# Editing a minibinder against an archaeal HIT family protein

The target was a HIT family protein from Archaea: MGEPTIFEQIAAGDIPARIVYETDTVLAFLDANPLAPGHTLVVPKEAHERLRDLPDDVATDLWAAVDELTPRVEDAVDADALTVGVNDGEAAGQEVPHVHVHLVPRFDGDGGGPIHAVAGSRPDLSDEELDDIEERIET

The starting minibinder was: SERAERMRKHLRMALGEAGLSPEQAVQYIFQMFPPDHEYGRLARRLKAEGKSADEIIQALRELARANQ

Computed backbone of the complex, before any changes:
């Protein structure tokens, strides 16, 4: 029962946005401060802070929307590629406590980095550590 | 410019016109102002320092007045 997030207010029509996709459960709109032409945010209409908090049906709808929108966004701006990502949690840089998927168009020579450059240093993991991690994720 | 006017409108929305709570206004600032813009930079720095949403919005109001 907390106060609505700004994405809930956009979905309700209380804050203006350039909406490019809308279903009963999902909304997509242009980022107001885009990293590239066509930078799009895809959000569930109801606020869920983390990906793990999404109900299964909402998660299905969200990722179906991303699947549909990626070629539309890429084609609309003649992008060479897309970076698709979620800052899931404050430590990853999440600033609004409401799941939002970024669709960021990429262009040859744009100077941007790939997703694998988001973390600081690479860990030096042993085979035993990798086996432990694998087992923990599987359970 | 059109971009500068749009950014001024975003600031007015965050600071009063939209009727946002301080927490919502900070969310709005983060969404509308990137880390390299003076308002986005200030808001993020103060958040990292543990300032409340009210304190952040007050600081932004003071910066906006200084920029007039």
């Amino acid at each position: 029962m907390g106060e609505p997030t700004i994405f809930e207010q956009i979905a309700a029509g209380d804050i203006p946005a350039r909406i490019v996709y809308e279903t009963d459960t999902v909304l997509a709109f242009l980022d107001a401060n885009p990293l590239a032409p066509g930078h799009t945010l895809v959000v569930p209409k109801e606020a869920h802070e983390r990906l793990r908090d999404l109900p299964d049906d909402v998660a299905t709808d969200l990722w179906a929307a991303v699947d549909e929108l990626t070629p539309r966004v890429e084609d609309a701006v003649d992008a060479d590629a897309l970076t698709v990502g979620v800052n899931d949690g404050e430590a990853a840089g999440q600033e609004v406590p409401h799941v939002h998927v970024h669709l960021v168009p990429r262009f040859d020579g744009d100077g941007g980095g790939p997703i694998h450059a988001v973390a600081g240093s690479r860990p030096d993991l042993s085979d035993e550590e990798l086996d432990d991690i694998e087992e923990r994720i599987e359970t | 410019s059109e971009r500068a006017e749009r950014m001024r409108k975003h600031l007015r929305m965050a600071l009063g016109e939209a009727g946002l709570s301080p927490e919502q206004a900070v969310q709005y600032i983060f969404q509308m102002f990137p880390p390299d813009h003076e308002y986005g930079r200030l808001a993020r720095r103060l958040k990292a320092e543990g300032k409340s949403a009210d304190e952040i919005i007050q600081a932004l109001r003071e910066l906006a007045r200084a920029n007039q």

All structures and binding outcomes here were predicted by computation, and none was measured.

## The loops and the middle of helix 2

The first design combined L20G/F33Y, and its predicted binding was weaker. Both positions lay in binder loops, where L20 had grazed the target's Q9 and I15, and F33 its N33. The edited binder could not be placed reliably on the target, and such light contacts did little to explain why. The starting sequence remained the reference, the best design so far and the basis for the next edit.

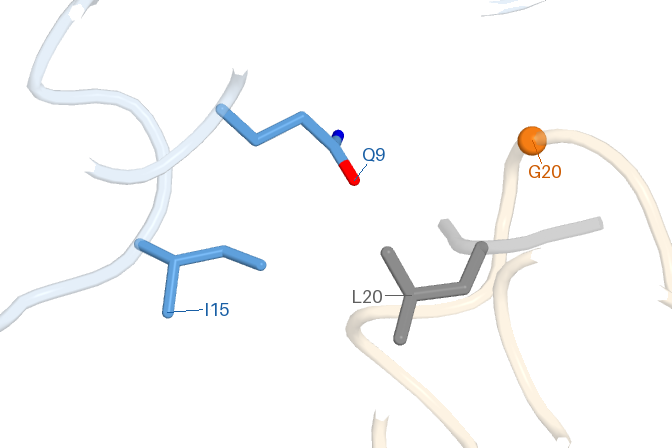
L20G laid onto the earlier design's pose, with the old side chain in gray, the new residue in orange and target residues Q9 and I15 in blue. These views use one predicted model apiece and draw its polar contacts as dashes; only those that persist from model to model count as bonds in the text.

Y28F, in helix 2, left predicted binding about the same. Tyrosine had rested against the target's I6 and I15, while phenylalanine retained only the I15 contact. The hydroxyl apparently contributed little beside these nonpolar side chains. The edit was not kept.

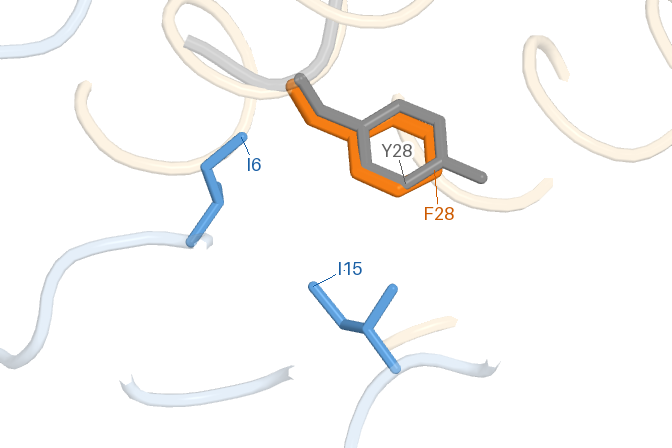
Y28F beside the target's I6 and I15.

## Around the target's A32 and N33

H10R, in helix 1, was predicted to improve binding. Histidine had only brushed the target's A32, whereas arginine formed hydrogen bonds with the A32 backbone and with N33. Its longer side chain, tipped with several hydrogen bond donors, probably suited a loop that histidine could hardly reach. This design became the reference.

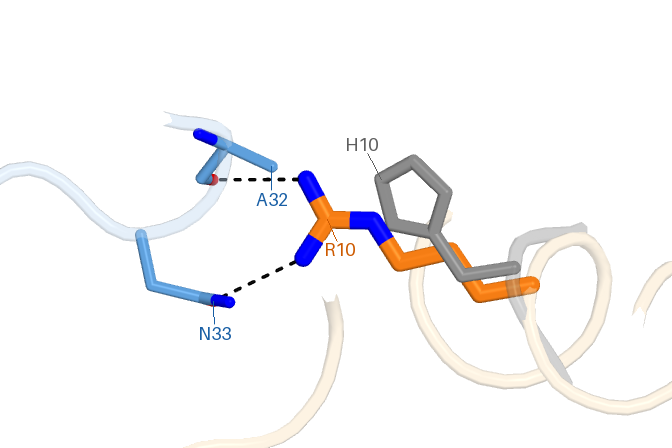
H10R with target residues A32 and N33.

The design carrying F30V/M32L was expected to be a much weaker binder. In the reference's helix 2, F30 lay against the target's E95, while M32 touched its A32 and made a hydrogen bond from the binder backbone to N33. No dependable pose emerged after the edits. Valine may have offered too little surface, or branched leucine may have fitted poorly, but their effects could not be separated.

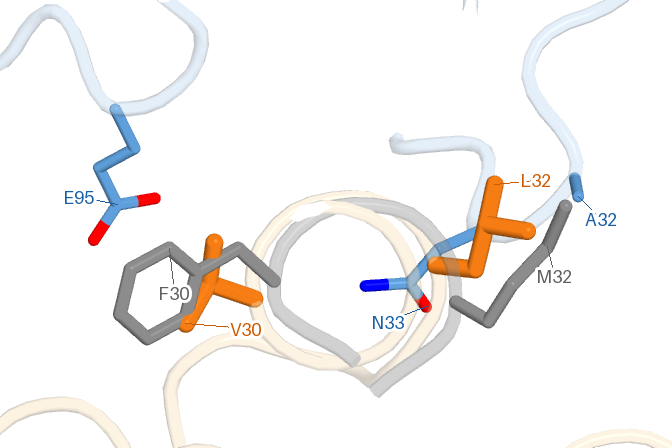
F30V/M32L near the target's A32, N33 and E95.

With R10L, predicted binding was far weaker, and the binder's placement became uncertain. A leucine side chain cannot supply the hydrogen bonds that arginine had made to the target's A32 backbone and N33, which likely explained the loss. R10 stayed.

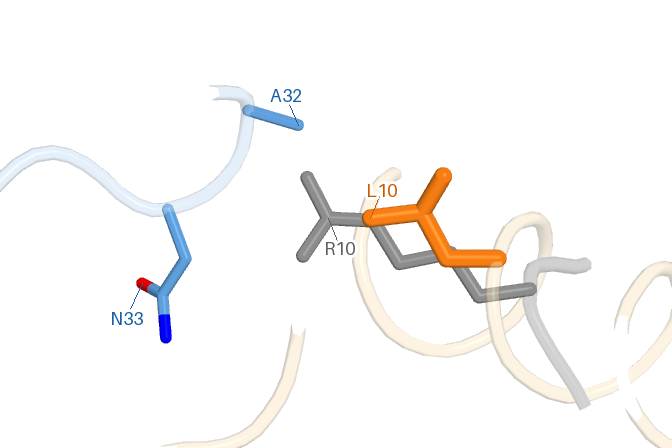
R10L next to target residues A32 and N33.

## Helix 2 and the surface near the target's F7

Q31K/R44D was predicted to impair binding severely. The binder's Q31 had sat against the target's F7, and R44, in helix 3, had formed a salt bridge with its E95. The new design had no trustworthy pose, but chemistry made either edit suspect: lysine brought a charge toward an aromatic surface, and aspartate put a negative charge near a glutamate.

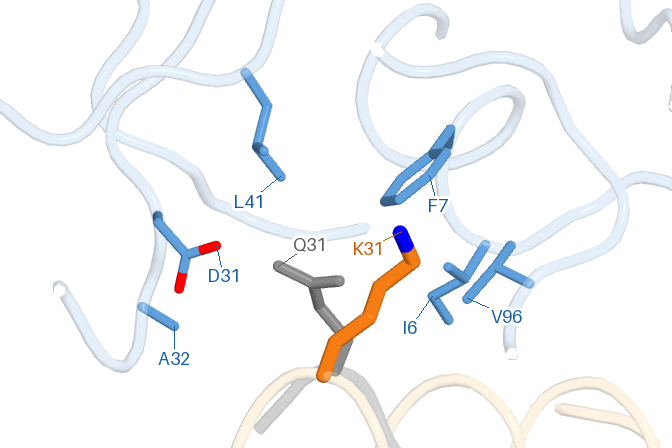
Q31K laid onto the earlier design's pose, among the target's I6, F7, D31, A32, L41 and V96.

Q31M alone gave stronger predicted binding. Where glutamine had leaned on the target's F7, methionine nestled against I6, F7 and I10, and its backbone kept the hydrogen bond to the target's N33. A flexible, nonpolar side chain seemed a better match for this hydrophobic patch than a polar amide. Q31M joined H10R in the reference.

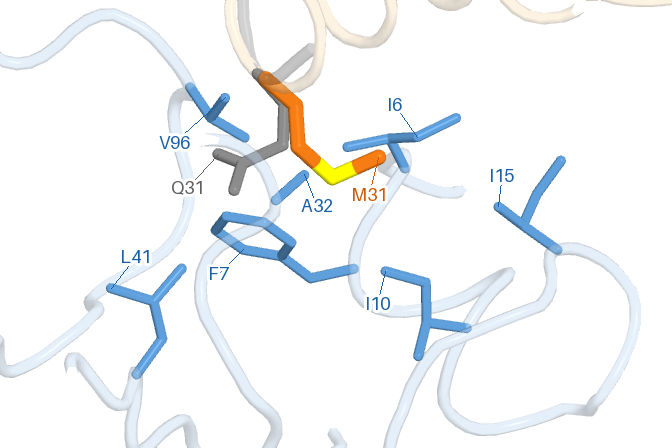
Q31M among target residues including I6, F7 and I10.

The next design, E23T/M32T, was expected to be a stronger binder and became the reference. Position 23, early in helix 2, only skimmed the target's E3 before and after. At position 32, threonine gave up methionine's contact with the target's A32 but preserved the bond from its own backbone to N33. The contacts did not explain the gain, and neither edit could be credited alone.

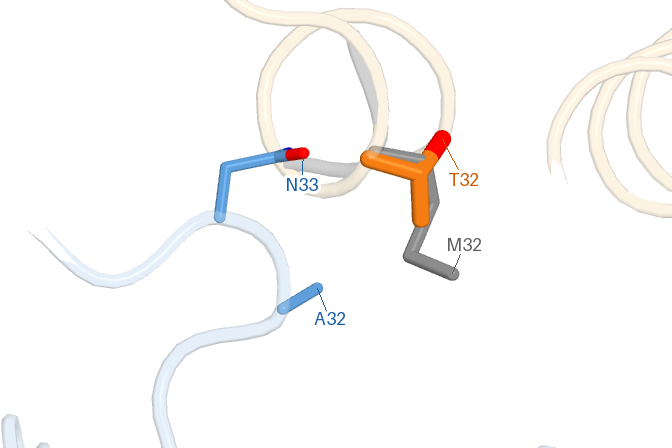
M32T beside the target's A32 and N33.

## Polar side chains on the three helices

R10K was predicted to impair binding greatly. Lysine kept the positive charge and the hydrogen bond to the target's A32 backbone, but lost the one to N33. Elsewhere, the binder's M31 lost its backbone bond to N33 and Q27 parted from the target's P97, although L20 gained contact with the target's I15. Charge alone seemed insufficient, and arginine's broad tip may have helped position the whole binder.

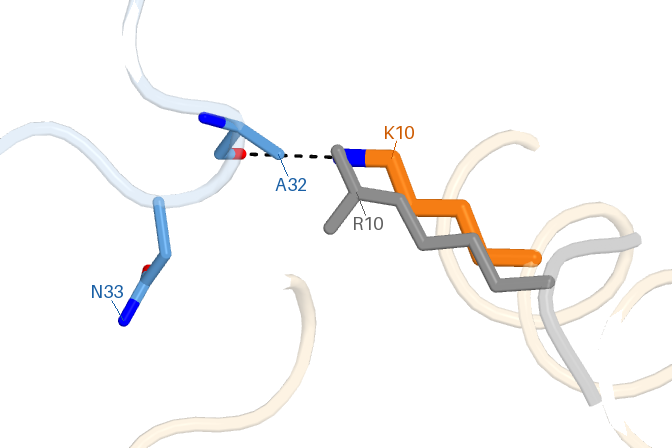
R10K with the target's A32 and N33.

Predicted binding was also much weaker with Q27I, in helix 2. Glutamine had made a hydrogen bond to the target's I6 backbone while fitting against I6, V96 and P97. With isoleucine, no reliable pose was found. Despite the nonpolar neighbors, this spot probably called for a side chain with a polar tip to pair with the backbone.

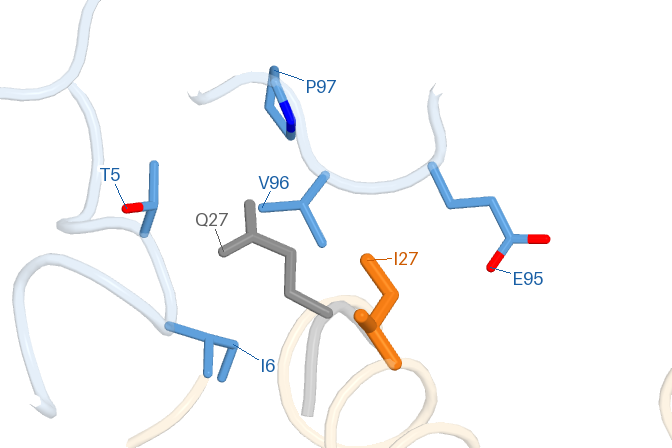
Q27I among target residues T5, I6, E95, V96 and P97.

The R44K design was expected to be a weaker binder. Arginine had lain against the target's E95 and formed a salt bridge with it, while lysine made only glancing contact. A new hydrogen bond from the binder's Q24 to the target's Q9 did not make up the difference. Lysine may have lacked the reach or geometry for the bridge, and R44 was retained.

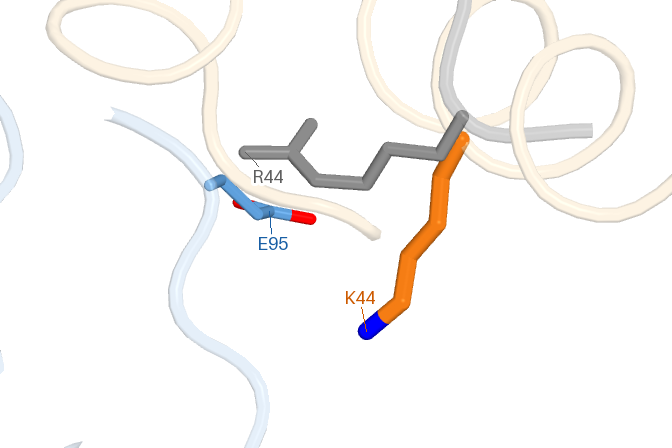
R44K opposite the target's E95.

## The target's E95 loop and N-terminal end

R10E/F30V made predicted binding far weaker. Glutamate at position 10 held no stable contact in place of arginine's hydrogen bonds, while V30 still touched the target's E95. The binder's M31 and T32 lost their backbone bonds to N33, and Q27 left the target's P97. New contacts joined binder M13, L20 and K47 to target P16, I15 and the E95 backbone, respectively. The pattern suggested a shift away from N33, though either edit could have contributed.

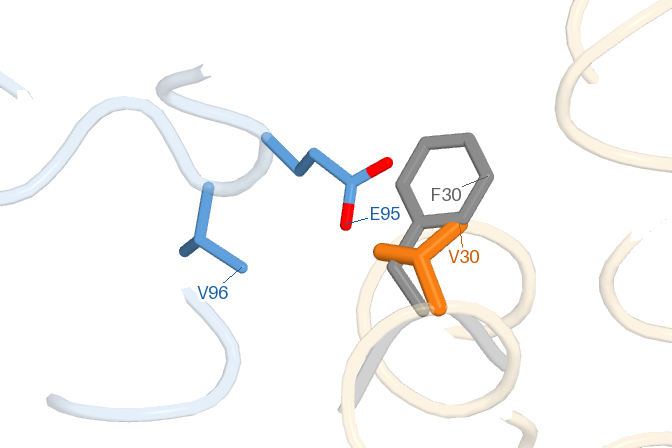
F30V near target residues E95 and V96.

Q24V/R44L was predicted to impair binding sharply. In helix 2, V24 touched the target's E3 and I6 but lacked glutamine's hydrogen bond to the P4 backbone. L44 still met the target's E95, without the salt bridge. The binder's K47 gained a bond to the E95 backbone, and its L20 lost contact with I6. Both edits exchanged a polar interaction for simple surface contact, a plausible cause of the decline. Neither was carried forward.

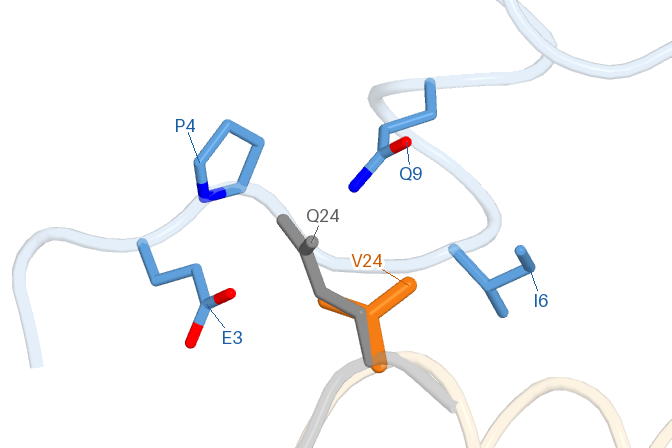
Q24V with the target's E3, P4, I6 and Q9.

## Helix 2 and the loop that follows it

With Q27H, the design was expected to be a weaker binder. Histidine stayed against the target's I6 and P97 but lost the V96 contact and the hydrogen bond to the I6 backbone. The binder's L20 and Y28 also came away from I6. Although histidine can form hydrogen bonds, its rigid ring apparently could not reproduce glutamine's geometry.

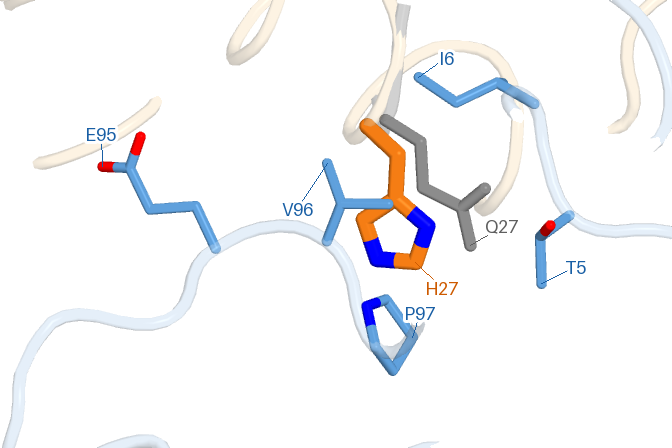
Q27H amid the target's T5, I6, E95, V96 and P97.

F33Y, now on its own, weakened predicted binding. This loop residue only brushed the target's N33 with or without the added hydroxyl, so the contacts offered no explanation. The result did suggest that F33Y could have contributed to the decline seen with L20G/F33Y.

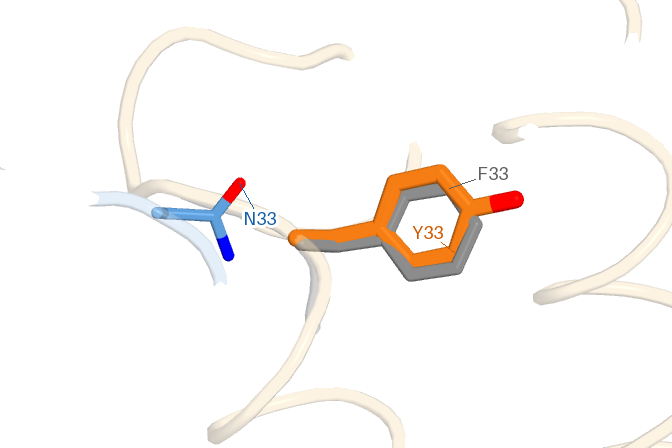
F33Y beside target residue N33.

For Q27V, predicted binding was much weaker, and the binder could not be positioned with confidence. Valine is short and branched close to the backbone, and its side chain cannot replace glutamine's hydrogen bond to the target's I6. Together with the isoleucine and histidine results, this pointed to a need for a slender side chain ending in an amide.

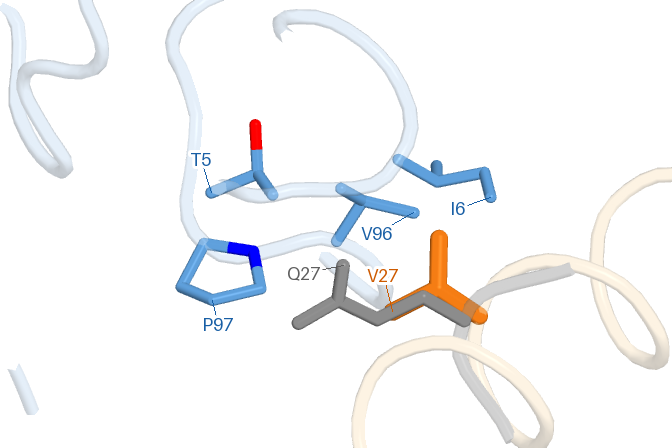
Q27V laid onto the earlier design's pose, with target residues T5, I6, V96 and P97.

F30R/R44H was expected to give a far weaker binder. R30 formed a salt bridge with the target's E95, while H44 lost the original bridge and scarcely reached it. Binder T32 gained contact with target A32, and the F33 backbone bonded to N33. However, R10 lost its bond to N33, and Q27 and M31 separated from the target's P97 and I10, respectively. A bridge from another position seemed a poor substitute, perhaps because the rest of the interface shifted with it.

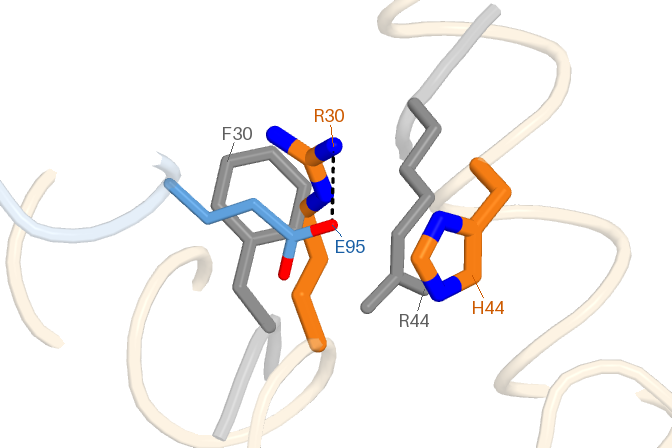
F30R/R44H around the target's E95.

## The whole interface

The best design carried H10R/E23T/Q31M/M32T. It had a confidently modelled interface and was expected to be a much stronger binder than the starting design.

Its sequence was: SERAERMRKRLRMALGEAGLSPTQAVQYIFMTFPPDHEYGRLARRLKAEGKSADEIIQALRELARANQ

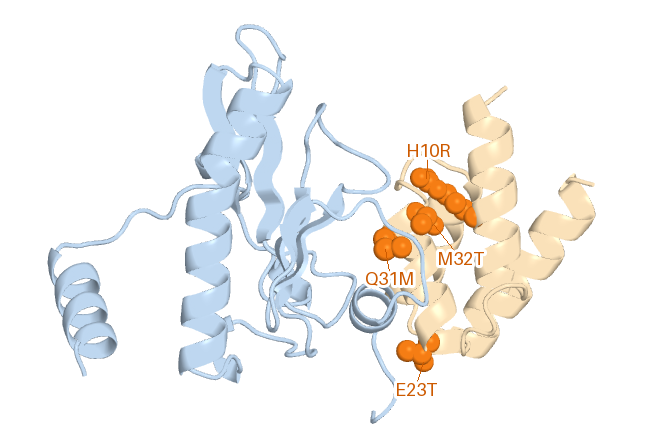
The final complex, with the target in pale blue, the binder in pale orange and side chains that differ from the start as orange spheres.

The predictions favored a binder whose helix 2 covered the target's hydrophobic patch, with a flexible, nonpolar methionine at position 31 against I6, F7 and I10, and an aromatic ring, tyrosine or phenylalanine, at position 28 against I15. Around this patch they favored particular polar side chains: arginine at 10 for the target's A32 backbone and N33, glutamine at 27 for its I6 backbone, and arginine at 44 for its E95.

The binder's Q24 and F30 looked worth keeping, and threonine was compatible with the backbone bond at position 32, though these positions were only edited alongside others. Its S21 and P34, which met the target's E3 and N33, went untested.

The predictions argued against replacing the polar anchors with branched hydrophobic residues, and against assuming that similar side chains were interchangeable. Lysine for arginine at 10 or 44, histidine for glutamine at 27 and tyrosine for phenylalanine at 33 were each predicted to impair binding.